Q: What chemical problem does this site on small ribosomal subunit protein uS15, from Borreliella burgdorferi, pose for a binder?

A: It is a mostly helical surface where leucines and a valine lie among lysines and arginines. A binder has to cover greasy side chains while accommodating charged neighbours that are costly to take out of water.

Q: Here is the target: MIDKKQKQKIVSEFGKNESDTGSVGVQIALITGRIKYLTEHLKINKKDHSSKRGLLKLVGQRRSLLRYYQKKDLEAYRMLISKLGLRK

And here is the starting nanobody: EVQLVESGGGLVQPGGSLTLSCAASGFTISNYLLAWYRQAPGKKRELVAYINDEDVTGYMKSVKGRFTISRDNAKNSVYLQMNSLRAEDTAVYYCAAISPFPAEAYWGQGTLVTVSS

Backbone model:
Amino acid sequence: MIDKKQKQKIVSEFGKNESDTGSVGVQIALITGRIKYLTEHLKINKKDHSSKRGLLKLVGQRRSLLRYYQKKDLEAYRMLISKLGLRK
Amino acid sequence: EVQLVESGGGLVQPGGSLTLSCAASGFTISNYLLAWYRQAPGKKRELVAYINDEDVTGYMKSVKGRFTISRDNAKNSVYLQMNSLRAEDTAVYYCAAISPFPAEAYWGQGTLVTVSS
């Protein structure tokens, strides 16, 4: 789980300002961080099926937001996926 | 090029069955976490079923006992057997392959399943 300090770092890096916590780009970045955390957790805790289910739910959630963002602002979408290292 | 291509969707009566297939190309599925998602009009995309590289499976409550996920590494494919279909199962079904490291996801284009009398 991302703590307050890590969340603020993501907001400052991907938001339009320090208080921009509601933008779609920030939401996608936060979900990506949670996915990375759960991925590392599952390398060690391979039988944690609850976390595996949570990871998969976040993957689906991010896909929905990415498609929405792509339709809303293609240039912002392209910059975001490049910054996060995500597939087109 | 990496692709996932779903097939097998169509129109079926309530209580009927369909088998969805997802063929992967450009990568091998053997080490991937494989999943089916679905999205009905006006609804969020939801996880339906998953299978990992050790054939451990999981299902959403509403499909448990009716749907079966499986895979065939030799054919580089993943399947969803859907039995006892209900109108509520009407959705576009998406195949996804999630790398265990990094958590990178490949997505198919979707196949439509319509359950209607």
């Amino acid at each position: 789980m991302i703590d307050k300090k890590q969340k603020q770092k993501i907001v400052s890096e991907f938001g339009k300002n320090e208080s921009d916590t509601g933008s779609v780009g920030v939401q996608i970045a936060l979900i990506t961080g949670r996915i990375k955390y759960l991925t590392e957790h599952l390398k060690i805790n391979k039988k944690d099926h609850s976390s595996k289910r949570g990871l998969l739910k976040l993957v689906g959630q991010r896909r929905s937001l990415l498609r929405y963002y792509q339709k809303k602002d293609l240039e912002a979408y392209r910059m975001l996926i490049s910054k996060l290292g995500l597939r087109k | 090029e990496v692709q996932l291509v779903e097939s097998g969707g169509g129109l079926v009566q309530p209580g009927g069955s369909l088998t969805l297939s997802c063929a992967a190309s450009g990568f091998t599925i053997s080490n991937y976490l494989l999943a089916w998602y679905r999205q009905a009009p006006g609804k969020k995309r939801e996880l339906v079923a998953y299978i990992n590289d050790e054939d451990v499976t999981g299902y959403m409550k509403s499909v448990k006992g009716r749907f079966t996920i499986s895979r065939d590494n030799a054919k580089n494919s993943v399947y969803l057997q859907m039995n006892s279909l209900r109108a509520e199962d009407t959705a576009v079904y998406y195949c996804a392959a999630i790398s265990p490291f990094p958590a990178e996801a490949y997505w198919g284009q979707g196949t439509l399943v319509t359950v209607s009398s």

How do they meet?

A: Every structure and outcome here is computed, with effects judged by comparing predicted interfaces, and nothing is measured. Numbering runs sequentially along each chain, without an antibody scheme.

The binder's L33, Y37, L47, Y50 and I98 gather around target L56, while framework W107 lies against target V59, G60 and R63. The binder's CDR2 loop faces target H49, K52 and R53, and its CDR3 loop reaches target T39, K43 and R87. Each round is judged against the incumbent, the best design so far.

Q: How's binding affected by the swap N52E?

A: Positively, the prediction says. In CDR2, N52 only grazes the target's K52. Glutamate is longer and negatively charged, and it forms a salt bridge with that lysine, the likely source of the gain. Binder R45 also picks up contacts with target R63 and S64. This variant becomes the incumbent.

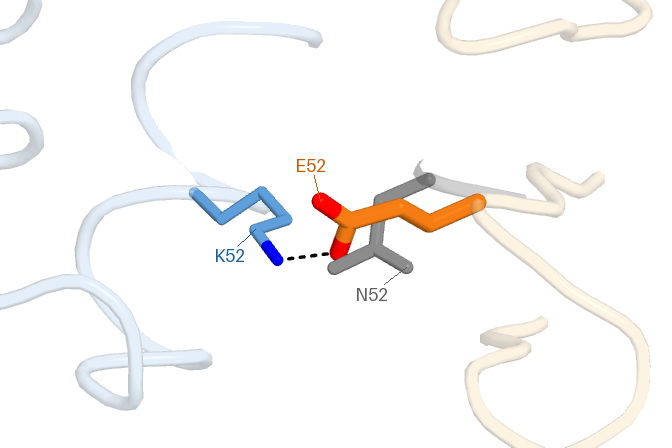
Binder swap N52E beside target K52, with the old side chain gray, the new one orange and the target blue. Here and below, any dashes link polar atoms that lie close in one sampled model; the discussion ignores those that don't recur across predictions.

Q: Does F101M+E104L favour binding or disfavour it?

A: Neither, it seems from the model. In CDR3, methionine keeps little of F101's contact with target K43, and L104 trades a salt bridge to target R87 for packing against target L86. Binder Y37 gains contact with target L56, so losses and gains may cancel. The incumbent stays.

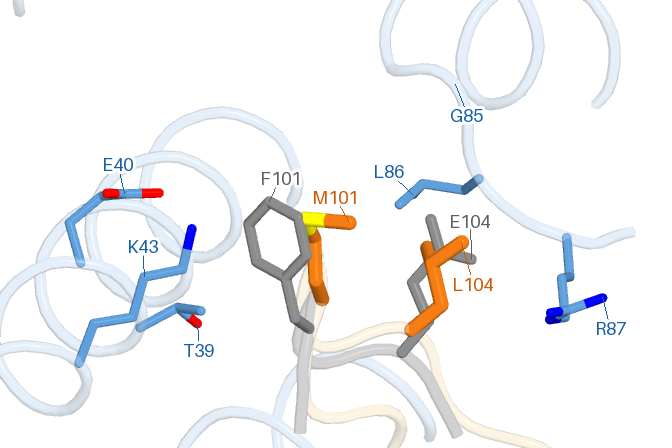
Binder swaps F101M+E104L with target T39, K43, L86 and R87.

Q: Up, down, or flat: where does I98R+F101P send binding?

A: Down, and far down, in the prediction. The incumbent's I98 rests on target L56 and its F101 on target K43, but the variant cannot be placed reliably, so there are no new contacts to read. Arginine brings positive charge towards a basic surface, and proline may distort CDR3. Either could be responsible, and neither is kept.

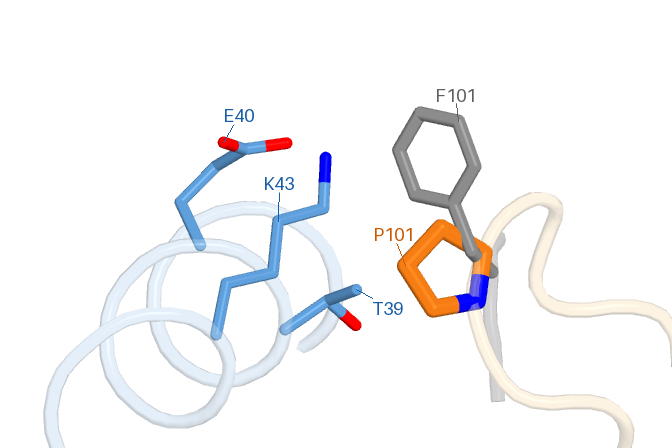
Binder swap F101P, laid onto the incumbent's pose, near target T39, E40 and K43.

Q: Would V56A+A103G count as an affinity-maturing change?

A: No, predicted affinity stays flat. Alanine gives up V56's faint CDR2 contacts with target H49 and K52. In CDR3, glycine loses A103's packing against target T39 and L55, but its backbone hydrogen-bonds to target R62. Binder P102 settles against target K36 and T39 as F101 leaves target K43. It looks like an even exchange, and the incumbent stands.

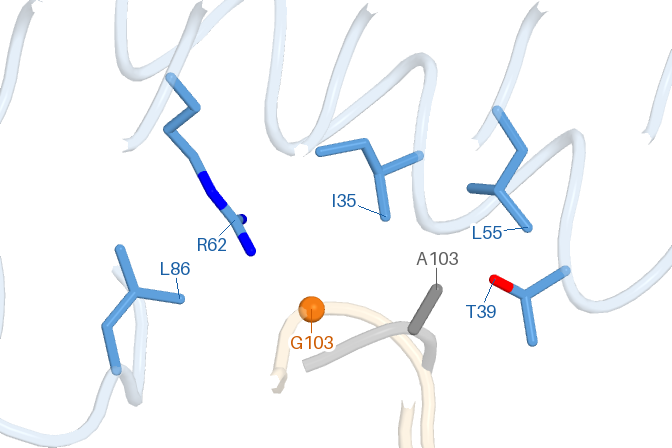
Binder swap A103G among target I35, T39, L55 and R62.

Q: Will Y50I+Y106D let the binder engage the target more strongly?

A: No, less strongly, as modelled. In CDR2, Y50 spans target K52 and L56, whereas isoleucine reaches only L56. In CDR3, D106 replaces packing against target R87 with a salt bridge. Despite some gains elsewhere, binder L33 loses target L56, and binder Y59 loses its backbone bond to target R53. Disturbance around CDR2 may outweigh the new charge pair, though the swaps aren't separated. Both are dropped.

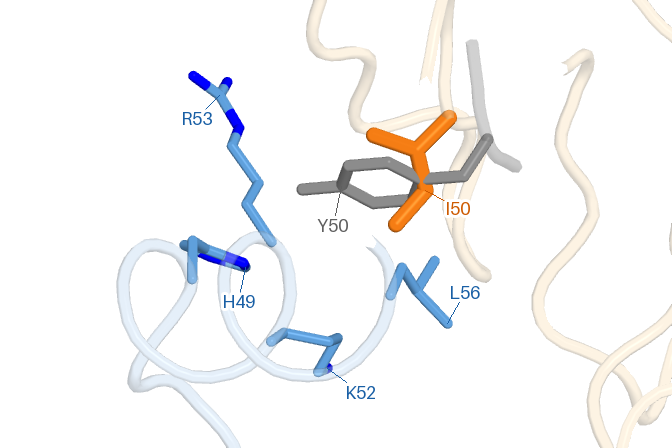
Binder swap Y50I with target H49, K52, R53 and L56.

Q: Assess whether V56W damages binding.

A: It doesn't; computed binding is stable. Where valine skims target H49 and K52, tryptophan lies against both, reaches target L56 and hydrogen-bonds to H49. The contacts don't explain why this brings no benefit, and valine stays.

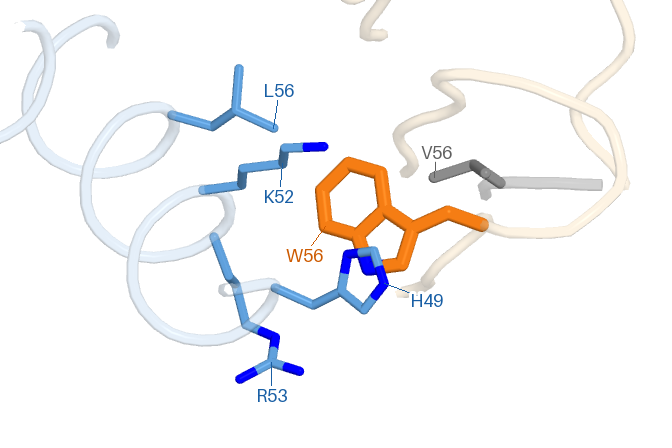
Binder swap V56W against target H49, K52 and L56.

Q: And how's binding affected by V56Y?

A: It isn't, really, in the model. Tyrosine rests against target H49 more fully than valine does, but it isn't adopted. With small and large side chains faring alike, binder position 56 seems to contribute little.

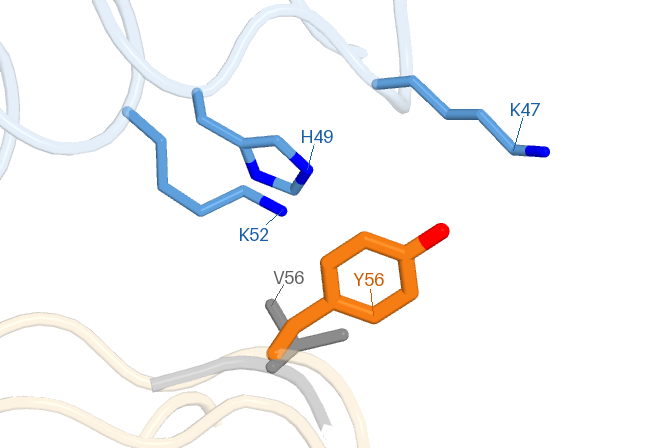
Binder swap V56Y near target K47, H49 and K52.

Q: Does F101Q+Y106T favour binding or disfavour it?

A: Neither, by prediction. Like F101, glutamine lies along target K43, and its amide adds a hydrogen bond there. The short T106 loses tyrosine's contact with target R87. One swap may offset the other, or both may matter little. The incumbent is unchanged.

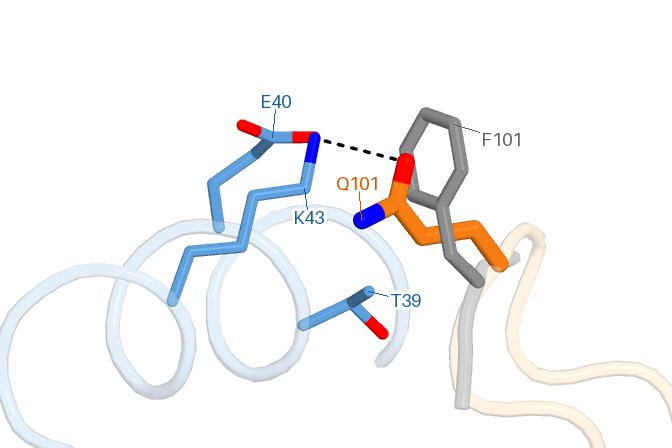
Binder swap F101Q with target T39, E40 and K43.

Q: Up, down, or flat for P102Y+E104L?

A: Flat, as computed. P102 hardly reaches target T39, while tyrosine covers both T39 and L55. However, L104 forfeits the salt bridge to target R87, binder I98 comes off target L56, and binder Y59 loses its backbone bond to target R53. The added packing may only repay those losses, and the pair is set aside.

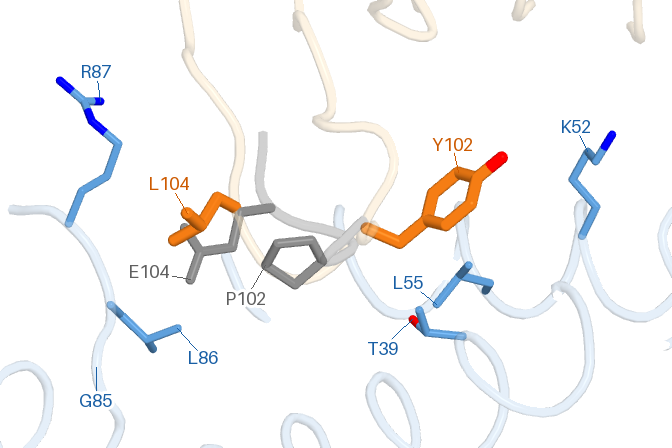
Binder swaps P102Y+E104L with target T39, L55, G85 and R87.

Q: Would P100L+A103L be considered affinity-maturing?

A: Yes, it is predicted to mature affinity. In CDR3, P100 brushes target T39, and leucine extends that light touch to target K52 and L55. Binder position 103 shifts from target T39 and L55 to V59, a good hydrophobic partner for leucine, while binder F101 gains target T39. The loop plausibly fits the nonpolar patch better, though the credit can't be assigned to one swap. Both join N52E in the incumbent.

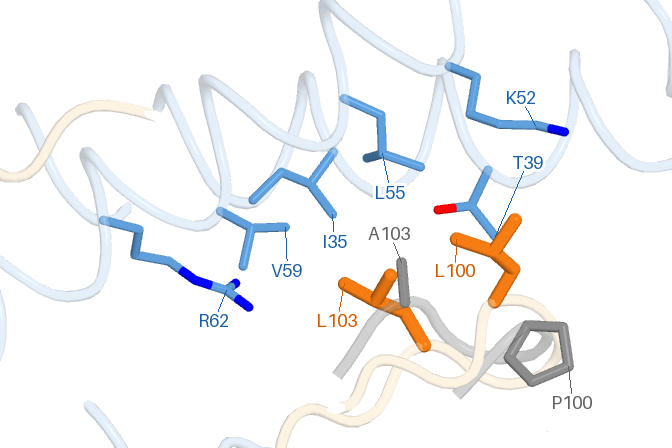
Binder swaps P100L+A103L among target I35, T39, K52, L55 and V59.

Q: Will Y59F let the binder engage more strongly?

A: No, about as strongly, the model suggests. This CDR2 tyrosine has only a glancing contact with target R53 in the incumbent, and phenylalanine makes a backbone hydrogen bond to it. That bond needs no hydroxyl, which may explain the indifference. Y59 remains.

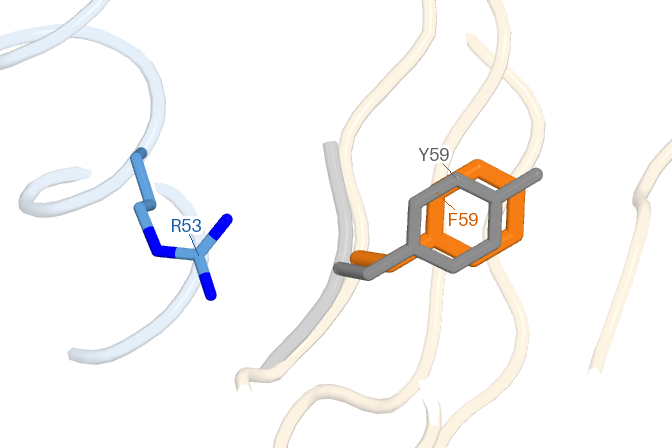
Binder swap Y59F beside target R53.

Q: Assess whether L100S damages binding.

A: It does; predicted binding suffers. Of leucine's light contacts with target T39, K52 and L55, serine keeps only the first. The binder's L47, I98 and F101 also lose their packing against target K57, L56 and L42, respectively. A bulky nonpolar residue here may therefore help seat other parts of the interface. Leucine is retained.

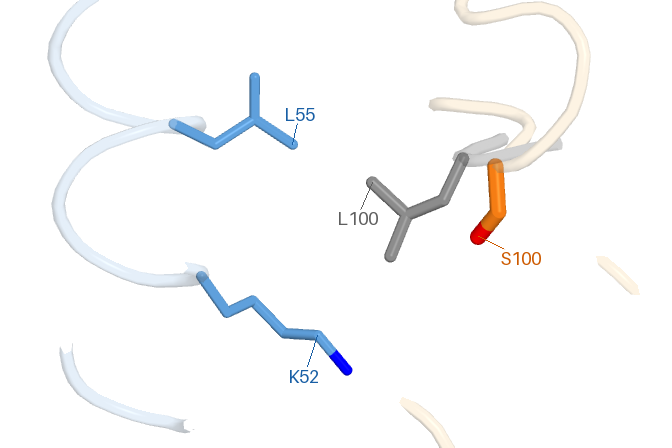
Binder swap L100S near target K52 and L55.

Q: How's binding affected by G58N+A105D?

A: Positively, according to the model. Neither original residue has a steady target contact. In CDR2, N58 now hydrogen-bonds to target R53, and in CDR3, D105 meets target V59 and makes a backbone hydrogen bond to target R87. Binder Q39 bonds to target S64 and binder W107 gains target G60, although binder R45 slips off target R63. Two idle positions finding partners probably explains the gain, with their shares unknown. Both swaps enter the incumbent.

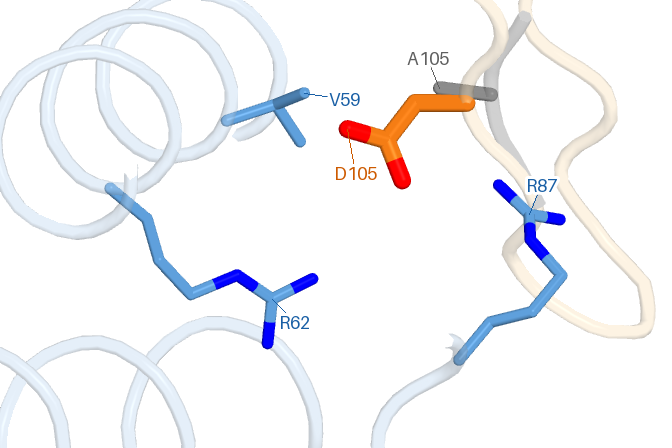
Binder swap A105D with target V59, R62 and R87.

Q: Does N58Y+E104Q favour binding or disfavour it?

A: Neither is expected. Tyrosine replaces N58's hydrogen bond to target R53 with packing, and Q104 hydrogen-bonds to target R87, which E104 scarcely reaches in this incumbent. Arginine can partner both rings and amides, so these may be equivalent solutions. The incumbent holds.

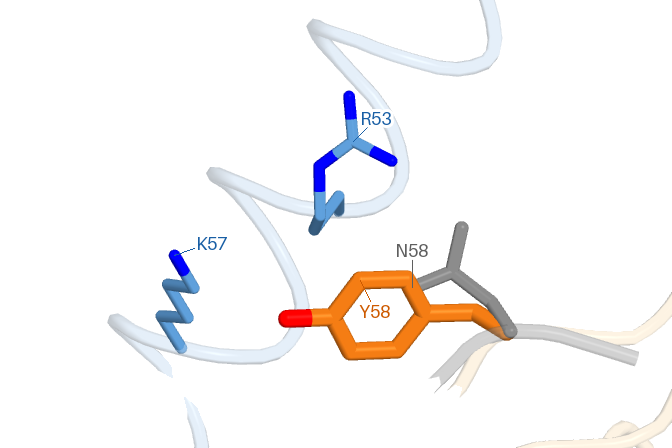
Binder swap N58Y beside target R53 and K57.

Q: Up, down, or flat: what does L100I do to binding?

A: Flat, in the prediction. Isoleucine sits more snugly against target K52 and L55 than leucine does, but it has the same size and a similar greasiness, which may be what counts. It isn't carried forward.

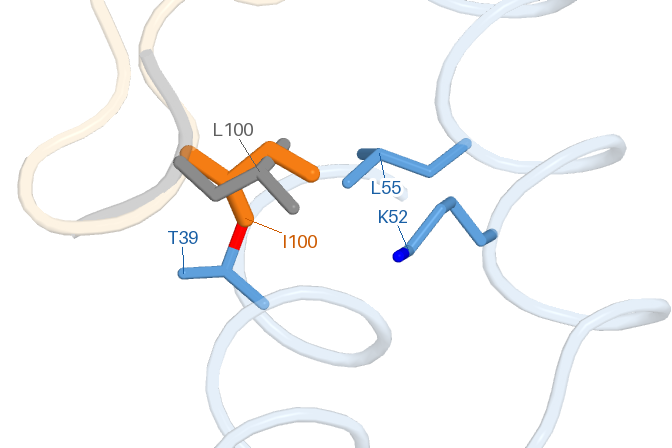
Binder swap L100I with target T39, K52 and L55.

Q: Would E52L count as affinity-maturing?

A: No, it sharply erodes predicted affinity. The binder's E52 lies along the target's K52 and forms a salt bridge with it, whereas the leucine variant has no trustworthy bound arrangement. The starting asparagine holds a pose without that bridge, so the trouble may be both the lost charge pair and a greasy group beside the lysine's charge. Glutamate stays.

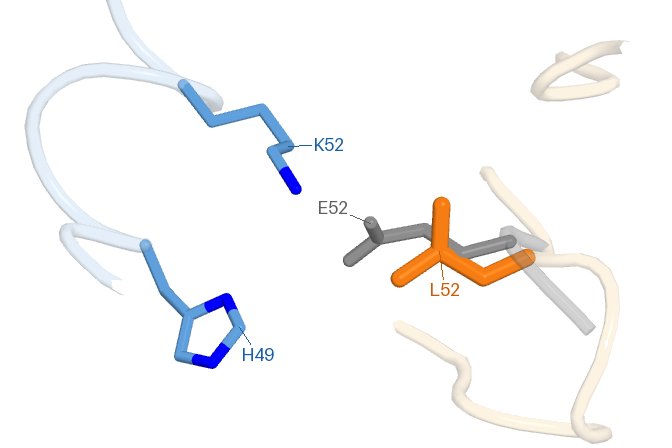
Binder swap E52L, laid onto the incumbent's pose, near target H49 and K52.

Q: Will L100M let the binder engage more strongly?

A: No, about as strongly, as modelled. Methionine settles against target L55 in place of leucine's several light contacts. It seems to be another adequate nonpolar filler, and the incumbent keeps its place.

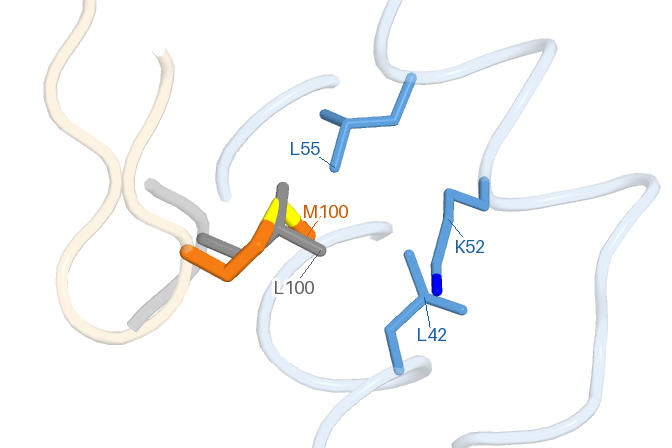
Binder swap L100M among target L42, K52 and L55.

Q: Which design ranks highest overall?

A: The one carrying N52E+G58N+P100L+A103L+A105D. It is predicted to bind far better than the start, and its interface is modelled with confidence.

Its sequence is: EVQLVESGGGLVQPGGSLTLSCAASGFTISNYLLAWYRQAPGKKRELVAYIEDEDVTNYMKSVKGRFTISRDNAKNSVYLQMNSLRAEDTAVYYCAAISLFPLEDYWGQGTLVTVSS

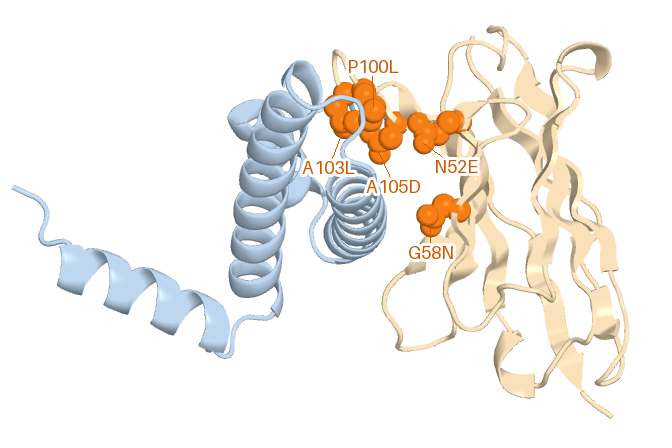
The whole final complex, with the target pale blue, the binder pale orange and side chains that differ from the start as orange spheres.

Q: So what does this target want from a binder?

A: The predictions favour a nonpolar centre with polar partners for the basic residues around it. The binder's L33, Y37, Y50 and I98 cover target L56, its L103 and W107 cover target V59, and its F101 lies across target T39, L42 and K43. Binder position 100 does best with a sizeable hydrophobic side chain, whether leucine, isoleucine or methionine.

The clearest polar preference is glutamate at binder position 52, paired with the target's K52. The binder's N58 and D105 are favoured together, reaching target R53 and R87. Binder positions 56, 59 and 104 appear tolerant of the swaps tried, and extra contacts there bring no clear predicted gain.

The predictions argue against leucine at binder position 52 and serine at 100. They also disfavour I98R+F101P and Y50I+Y106D. Blame within those pairs is unresolved, but each alters a residue covering target L56, so that cluster is best preserved, even when a variant offers a new salt bridge elsewhere.